# A nanobody against NrdH-redoxin from Actinomycetes

Target sequence: MSRAGYVDGVEVLWRPGCPFCVKLRHGLRRRGIPTTEIDIWKDPGAAERVRAVTGGDETVPTVFVGGVALVNPSVREVAAAVAREFPDRASEMLSSRRDRGRPRWWSRVIRAVQGGETA

Starting nanobody, numbered sequentially along the chain: QVQLQESGGGLVQAGGSLRLSCAASGTIDNINTMGWYRQAPGKERELVAGITRSGITFYADSVKGRFTISRDNAKNTVYLQMNSLKPEDTAVYYCAVVIPIRGLPRVFRIYWGQGTQVTVSS

Predicted starting complex, target first:
């Protein structure tokens, strides 16, 4: 059930030769955010998932997190989506890297997860 | 909260036709893309067809030329006309709508219907 709809994790759909994909993938790796990376040129079903979100284009990078899709997002936007979609796991998913060099927005995302619980 | 109601599924002989409908209701502002996915037993859910707010369509290769997607923006309803049906089209068909999150223009929530069974007999 994971590929066409809800994604229990972070899936990064990318293609070779995409500078934005290189930037995002490297940024996510540096932050230790666990991801599954899917090359849409090798996976026609993944390319179709991108087109469903973008309205027909194969715009990448496109990231699926829980019940949402993000088109050409920043690392900050991916982290925020993880916090919203996985409130019980977000602290662990977002804290898997060393704390050195973490920007201030990262602390804001973590605080939102820990303090933003609602009924 | 967005709710999706699919209809139009059923049993049909190969070569026949069915028309699926899916109406979206609830607190909805700007449905971007509406579409149909299907899942056969033992397989992953796959995109069948999608249509943007402006009417741009896209299809899986396996259904091109046989299926036609359309939408009525005033009714927030998407349709799938399925012609020349094959036993391989047997699946549960799910409606999906893609809605931008307010304040986050590049972030989209995907809502799913409960699915409707399509069975194509030989």
């Amino acid at each position: 059930m994971s590929r066409a709809g809800y994604v229990d994790g972070v899936e990064v759909l990318w293609r070779p030769g995409c500078p934005f994909c290189v930037k995002l993938r490297h940024g996510l790796r540096r932050r230790g955010i666990p991801t599954t990376e899917i090359d849409i040129w090798k996976d026609p079903g993944a390319a179709e998932r991108v087109r469903a979100v973008t309205g027909g284009d194969e715009t990448v990078p496109t990231v699926f997190v829980g019940g949402v899709a993000l088109v050409n997002p920043s690392v900050r936007e991916v982290a925020a989506a993880v916090a919203r979609e996985f409130p019980d796991r977000a602290s662990e998913m977002l804290s898997s890297r060393r704390d050195r060099g973490r920007p201030r927005w990262w602390s804001r995302v973590i605080r939102a997860v820990q303090g933003g619980e609602t009924a | 909260q967005v709710q999706l109601q699919e209809s139009g599924g059923g049993l049909v002989q190969a070569g026949g036709s069915l028309r699926l409908s899916c109406a979206a209701s609830g607190t909805i502002d700007n449905i971007n893309t509406m579409g149909w996915y299907r899942q056969a037993p033992g397989k992953e859910r796959e995109l069948v067809a999608g249509i943007t707010r402006s009417g741009i369509t896209f299809y899986a290769d396996s259904v091109k030329g046989r299926f036609t997607i359309s939408r009525d923006n005033a009714k927030n309803t998407v349709y799938l006309q399925m012609n020349s049906l094959k036993p391989e089209d047997t699946a549960v068909y799910y409606c999906a709508v893609v809605i931008p999150i307010r304040g986050l223009p590049r972030v989209f929530r995907i809502y799913w219907g409960q699915g409707t069974q399509v069975t194509v007999s030989s």

All structures and binding effects described here were inferred by computation, and none was observed experimentally.

## 1. L104Q

The first substitution replaced L104, a CDR3 residue that only grazed the target's R84, with polar glutamine. With L104Q, the complex was predicted to form about as readily as before, so the starting design remained the template. Q104 had no lasting contact with the target, while the binder's R109 gained packing against target G67. Position 104 seemed too peripheral for the leucine to matter much.

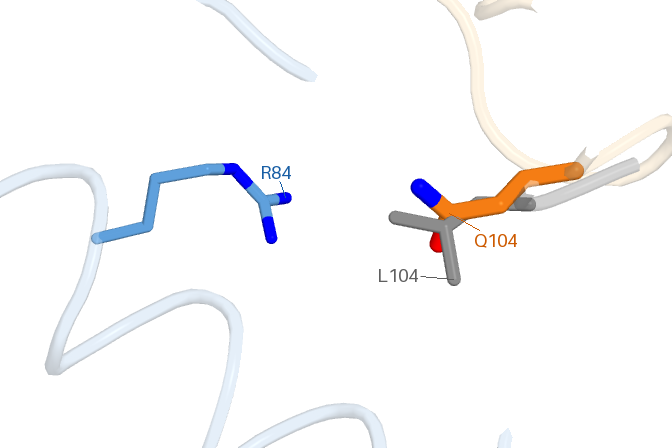
L104Q near target R84, with the old side chain in gray, the new one in orange and target residues in blue. Dashes in these pictures mark polar contacts in a single prediction; the text goes by what most predictions agree on, which may be fewer bonds.

## 2. L104I and R109I

This mutant placed isoleucine at two CDR3 positions. L104 had brushed target R84, and R109 had packed against target V68 and formed a salt bridge with E85. Carrying both substitutions, the binder formed a weaker predicted interaction than the template did, and neither was kept. The mutant could not be placed reliably on the target. Loss of the salt bridge was a plausible cause, although the pair did not separate the two effects.

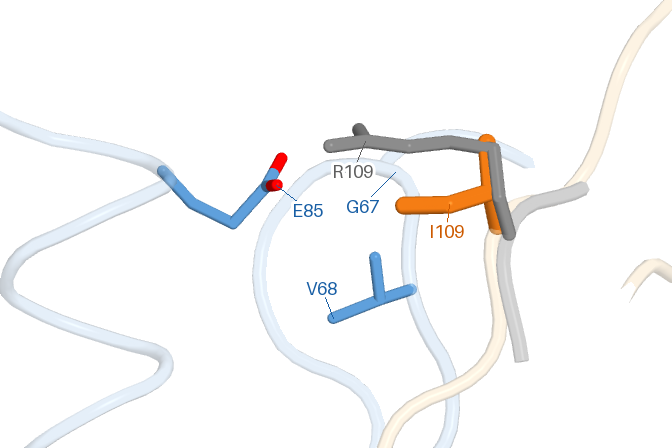
R109I with target G67, V68 and E85, the mutant overlaid on the template's pose.

## 3. I110Y

Logged I110Y, at a CDR3 position where isoleucine packed against target F64 and shared a backbone hydrogen bond with G67. Predicted affinity was maintained, and the template stayed as it was. Y110 preserved both contacts and also reached target V53. This hydrophobic patch apparently had room for a ring, though the cost of bringing a polar hydroxyl into it may have offset the extra packing.

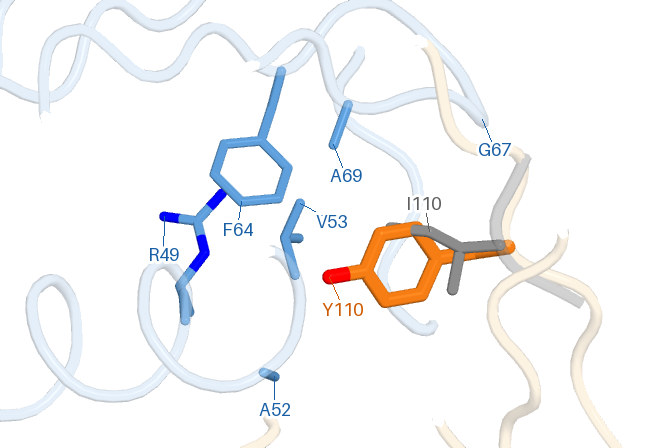
I110Y among target R49, A52, V53, F64, G67 and A69.

## 4. F58Y

In CDR2, F58 lay across target R51, A52, G55 and G56, where a helix runs into a loop. For F58Y, which added a hydroxyl to the ring, computed binding was steady, and the substitution was not adopted. Y58 retained R51 and G56 but left A52 and G55. In the binder's framework, Y37 picked up target A52 while R45 lost target A4. The gains and losses may have roughly cancelled.

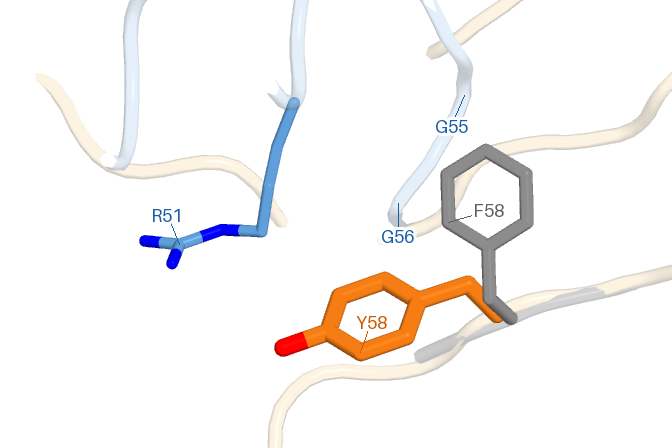
F58Y with target R51, G55 and G56, the template overlaid on the mutant's pose.

## 5. I110P

Proline replaced the binder's I110, whose side chain met target F64 and whose backbone bonded to target G67. The I110P mutant was predicted to bind less strongly and was set aside. No dependable pose emerged. Proline lacks an amide hydrogen and restricts the backbone, so it may have disrupted the strand-like pairing of CDR3 with the target.

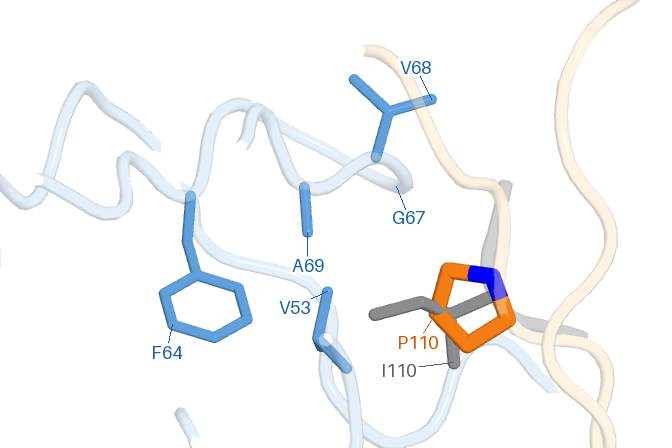
I110P with target V53, F64, G67, V68 and A69.

## 6. T52S

T52, in the binder's CDR2, packed against target G55. Serine kept its hydroxyl and removed its methyl group. With T52S, the complex was predicted to form more readily, and this mutant became the template. S52 touched G55 only lightly, and no new contact accounted for the gain. A smaller side chain may have let CDR2 settle more comfortably against the target's glycine loop.

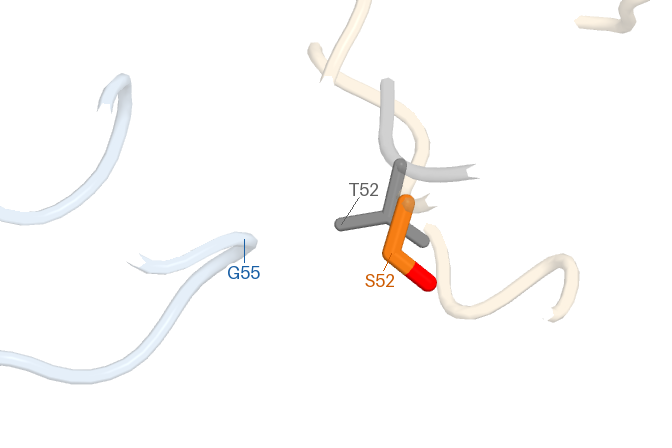
T52S beside target G55.

## 7. I110F

On the T52S template, phenylalanine replaced I110, which still packed on target F64 and bonded to the backbone of G67. Carrying I110F, the binder formed a stronger modelled interaction, and the substitution was carried forward. F110 kept those contacts and added target V53. In CDR1, N32 and T33 gained hydrogen bonds to the backbones of target V53 and A52, respectively, the latter also seen in the starting design.

Tyrosine had reached the same residues without a predicted benefit. That suggested the patch preferred a wholly nonpolar ring, although the two were tried on different templates.

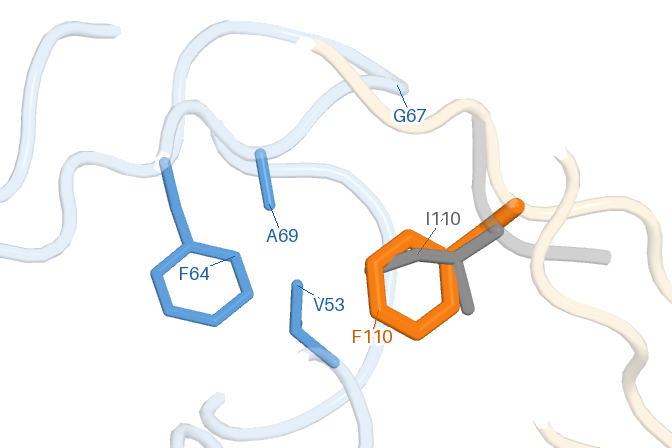
I110F among target V53, F64, G67 and A69.

## 8. R106P

Logged R106P in CDR3. The arginine had shared a backbone hydrogen bond with target V71, donated another to the backbone of N72 and formed a salt bridge with E77. Predicted affinity worsened, so the template kept R106. P106 held only the backbone bond to V71. The likely cost was the loss of the long, positively charged side chain that reached N72 and E77.

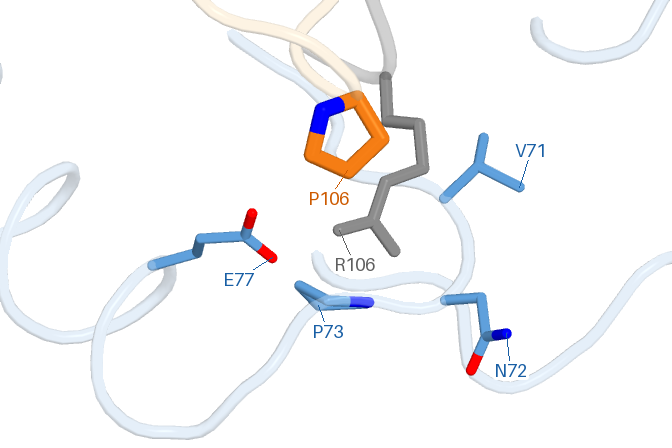
R106P with target V71, N72, P73 and E77.

## 9. R109I

R109I was made on its own, replacing the binder arginine that packed on target V68 and paired with E85. For this mutant, computed binding was much lower, and it was dropped. I109 still packed on V68, but the salt bridge was gone. Hydrophobic contact alone appeared unable to replace the charge pair, which also made R109I the likelier source of the decline in mutant 2.

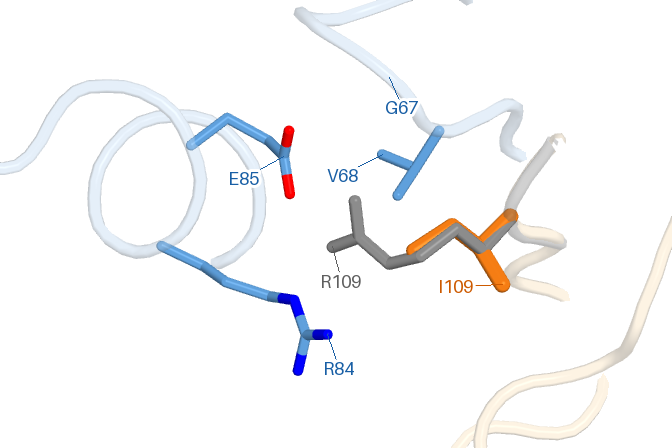
R109I with target G67, V68, R84 and E85.

## 10. I56V and F58W

Two CDR2 substitutions came together. I56V shortened a side chain that skimmed target G55, and F58W enlarged the ring resting on target R51, A52, G55 and G56. The mutant was expected to bind about as strongly as the template, which was retained. V56 and W58 made the same contacts as their predecessors, and framework W112 gained a hydrogen bond to the backbone of target A4. The surface seemed open enough to accept a larger ring without rewarding it, though opposing effects of the two substitutions could not be excluded.

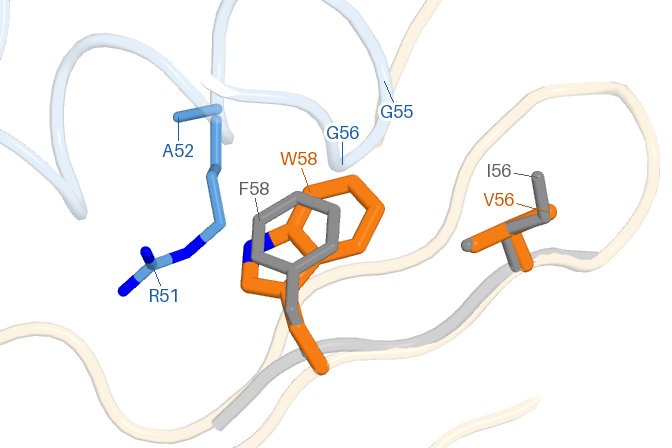
I56V and F58W with target R51, A52, G55 and G56.

## 11. F108W and R109F

This mutant changed neighbouring CDR3 residues. F108 had packed against target V53 and V71 and shared a backbone hydrogen bond with A69, while R109 had contacted target V68 and E85. With F108W and R109F, the complex was predicted to form far less readily, and both were discarded. The binding pose was uncertain. Removing the charge at 109 could have been enough, as mutant 9 suggested, so any crowding by W108 remained unproven.

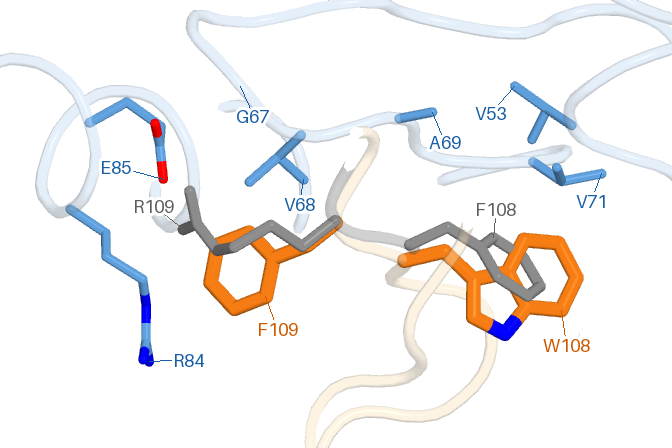
F108W and R109F with target V53, G67, V68, A69, V71, R84 and E85.

## 12. F58Y

F58Y was tried again, now alongside S52 and F110, with the binder's F58 still covering target R51, A52, G55 and G56. Carrying the tyrosine, the binder formed a weaker predicted interaction than the template, and the substitution was not kept. Y58 packed on R51 and A52 but left both glycines. Its hydroxyl may have shifted the ring with nothing gained in return. The same substitution had been neutral in mutant 4, so its effect appeared to depend on the rest of the binder.

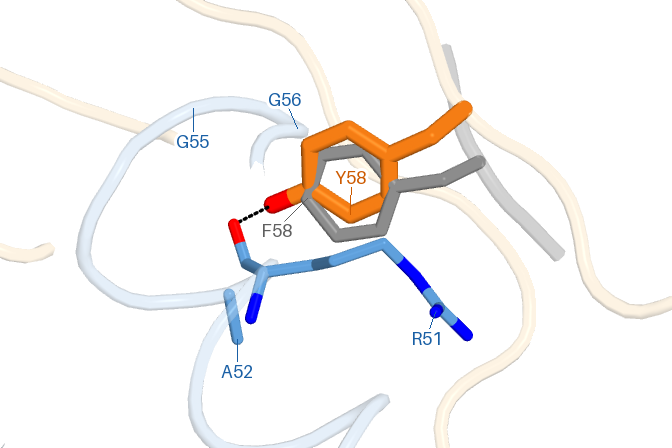
F58Y with target R51, A52, G55 and G56.

## 13. R106F

Logged R106F, an aromatic replacement for the binder arginine that engaged target V71, N72 and E77. Computed affinity worsened, and the template was unchanged. Like proline, F106 kept only the backbone bond to V71. The shared result from such different side chains pointed to the missing hydrogen bond and salt bridge, more than to proline's rigidity.

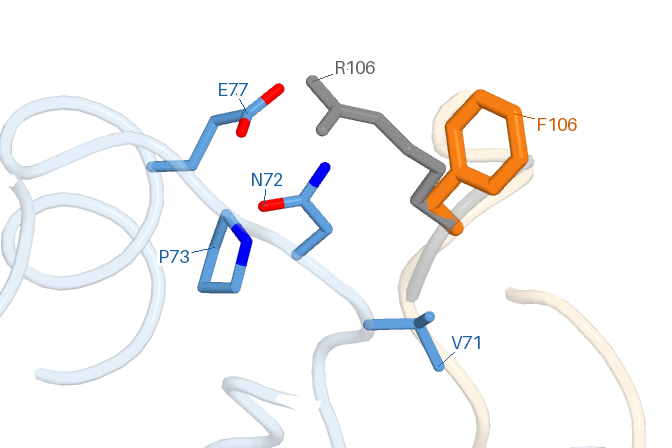
R106F with target V71, N72, P73 and E77.

## 14. F58V and V107T

F58V removed the CDR2 ring that spanned target R51, A52, G55 and G56. V107T introduced a hydroxyl at a CDR3 position that packed on target V68 and L70. For the pair, predicted binding was higher, and the mutant became the template.

V58 left the glycines and sat against E48, R51 and A52 of the target helix, while T107 only brushed V68, A69 and L70. The binder's L47 gained packing on target A52, and its I101 took up the V68 contact that R109 lost. Framework D61 came near target E48, a potentially repulsive pairing. A compact residue at 58 may have allowed a closer fit to the helix, but neither substitution could be credited alone.

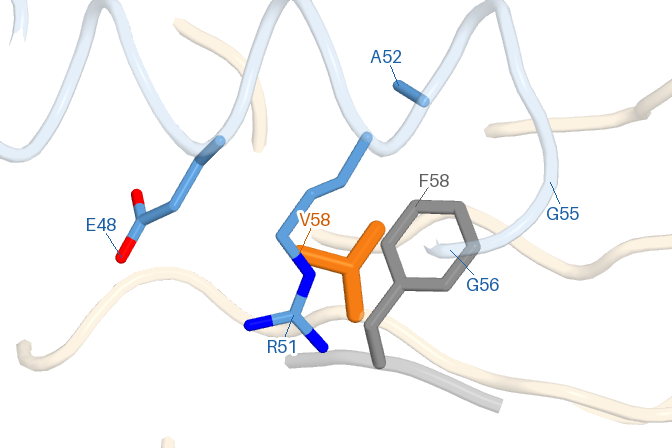
F58V with target E48, R51, A52, G55 and G56.

## 15. R106F

R106F was repeated on the new template. Here the binder's R106 packed on target V71, hydrogen-bonded to the backbones of V71 and N72, and paired with E77. The mutant was predicted to bind much less strongly and was rejected. F106 kept the packing and the backbone-to-backbone bond with V71, and R109 regained target V68, but the arginine's side-chain bonds and salt bridge disappeared. The steeper decline may have reflected the arginine's more extensive hold in this template.

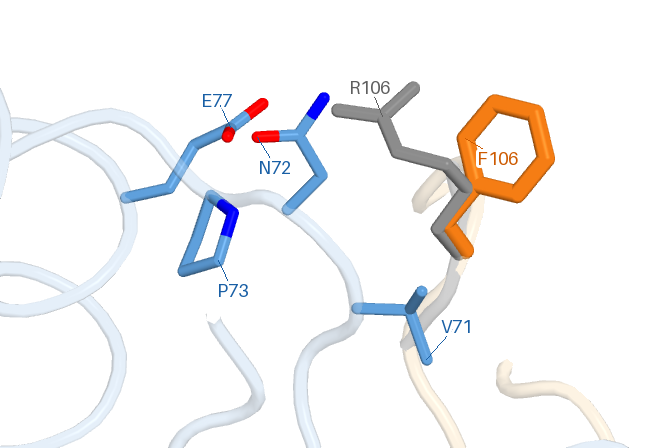
R106F beside target V71, N72, P73 and E77.

## 16. F108L

Leucine replaced the binder's F108, which bridged target V53 and V71 and bonded to the backbone of A69. With F108L, the complex was predicted to form about as readily, and the template kept phenylalanine. L108 held V53 and the A69 bond but no longer reached V71. The binder's T107 packed on target V68 and L70, and R109 replaced I101 against V68. This repacking may have compensated for the smaller side chain, and a ring did not seem essential here.

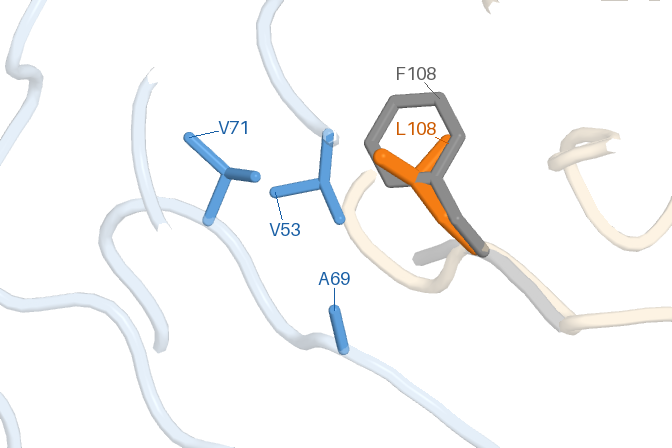
F108L with target V53, A69 and V71.

## 17. F110W

F110W enlarged the binder ring that packed on target V53 and F64, at the position whose backbone bonded to G67. Carrying tryptophan, the binder formed a far weaker modelled interaction, and F110 was retained. W110 kept V53 and the G67 bond but exchanged F64 for target G5. Farther away, the binder's L47 lost target A52, and V58 lost E48 and R51. The indole was probably too large for the patch and displaced the binder from the helix.

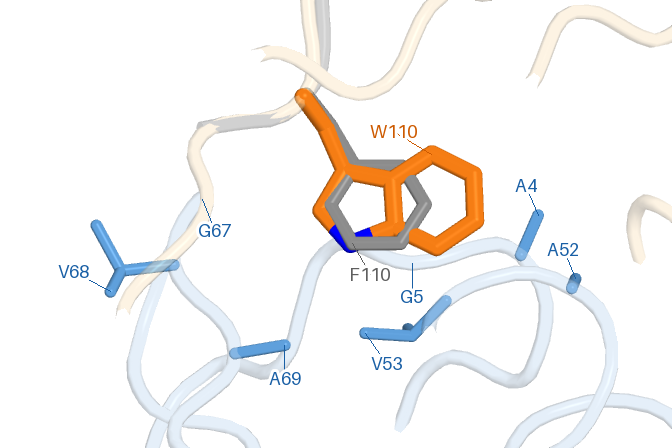
F110W among target A4, G5, A52, V53, G67, V68 and A69.

## What the target wanted from a binder

The best design was mutant 14, carrying T52S, F58V, V107T and I110F. It had a confidently modelled interface and was predicted to bind far better than the starting nanobody.

Final sequence: QVQLQESGGGLVQAGGSLRLSCAASGTIDNINTMGWYRQAPGKERELVAGISRSGITVYADSVKGRFTISRDNAKNTVYLQMNSLKPEDTAVYYCAVVIPIRGLPRTFRFYWGQGTQVTVSS

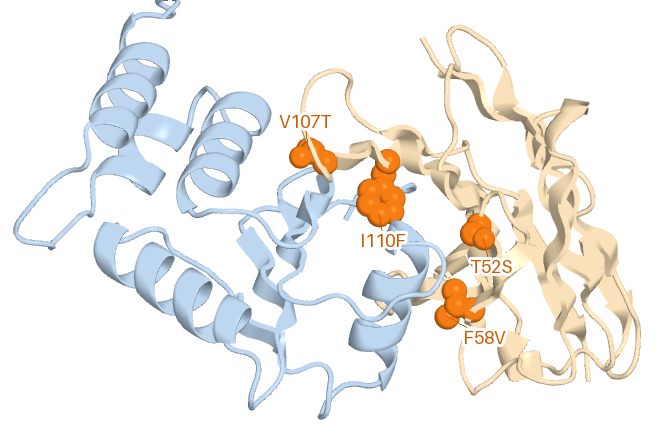
The final complex, with the target in pale blue, the binder in pale orange and side chains that differ from the start as orange spheres.

The predictions favored a CDR3 running along the target's strand edge, with backbone hydrogen bonds from binder positions 106, 108 and 110 to target V71, A69 and G67. They favored arginine at 106 and 109, paired with target E77 and E85. Position 108 accepted phenylalanine or leucine against target V53, while position 110 did best with phenylalanine against V53 and F64.

In CDR2, the predictions favored serine at 52 beside target G55. Valine at 58 against the target helix was favored in combination with threonine at 107, whereas larger rings at 58 brought no gain. Peripheral position 104 tolerated glutamine. The changes to avoid, on these predictions, were uncharged replacements for either arginine, proline or tryptophan at 110, and tyrosine at 58 once S52 and F110 were in place.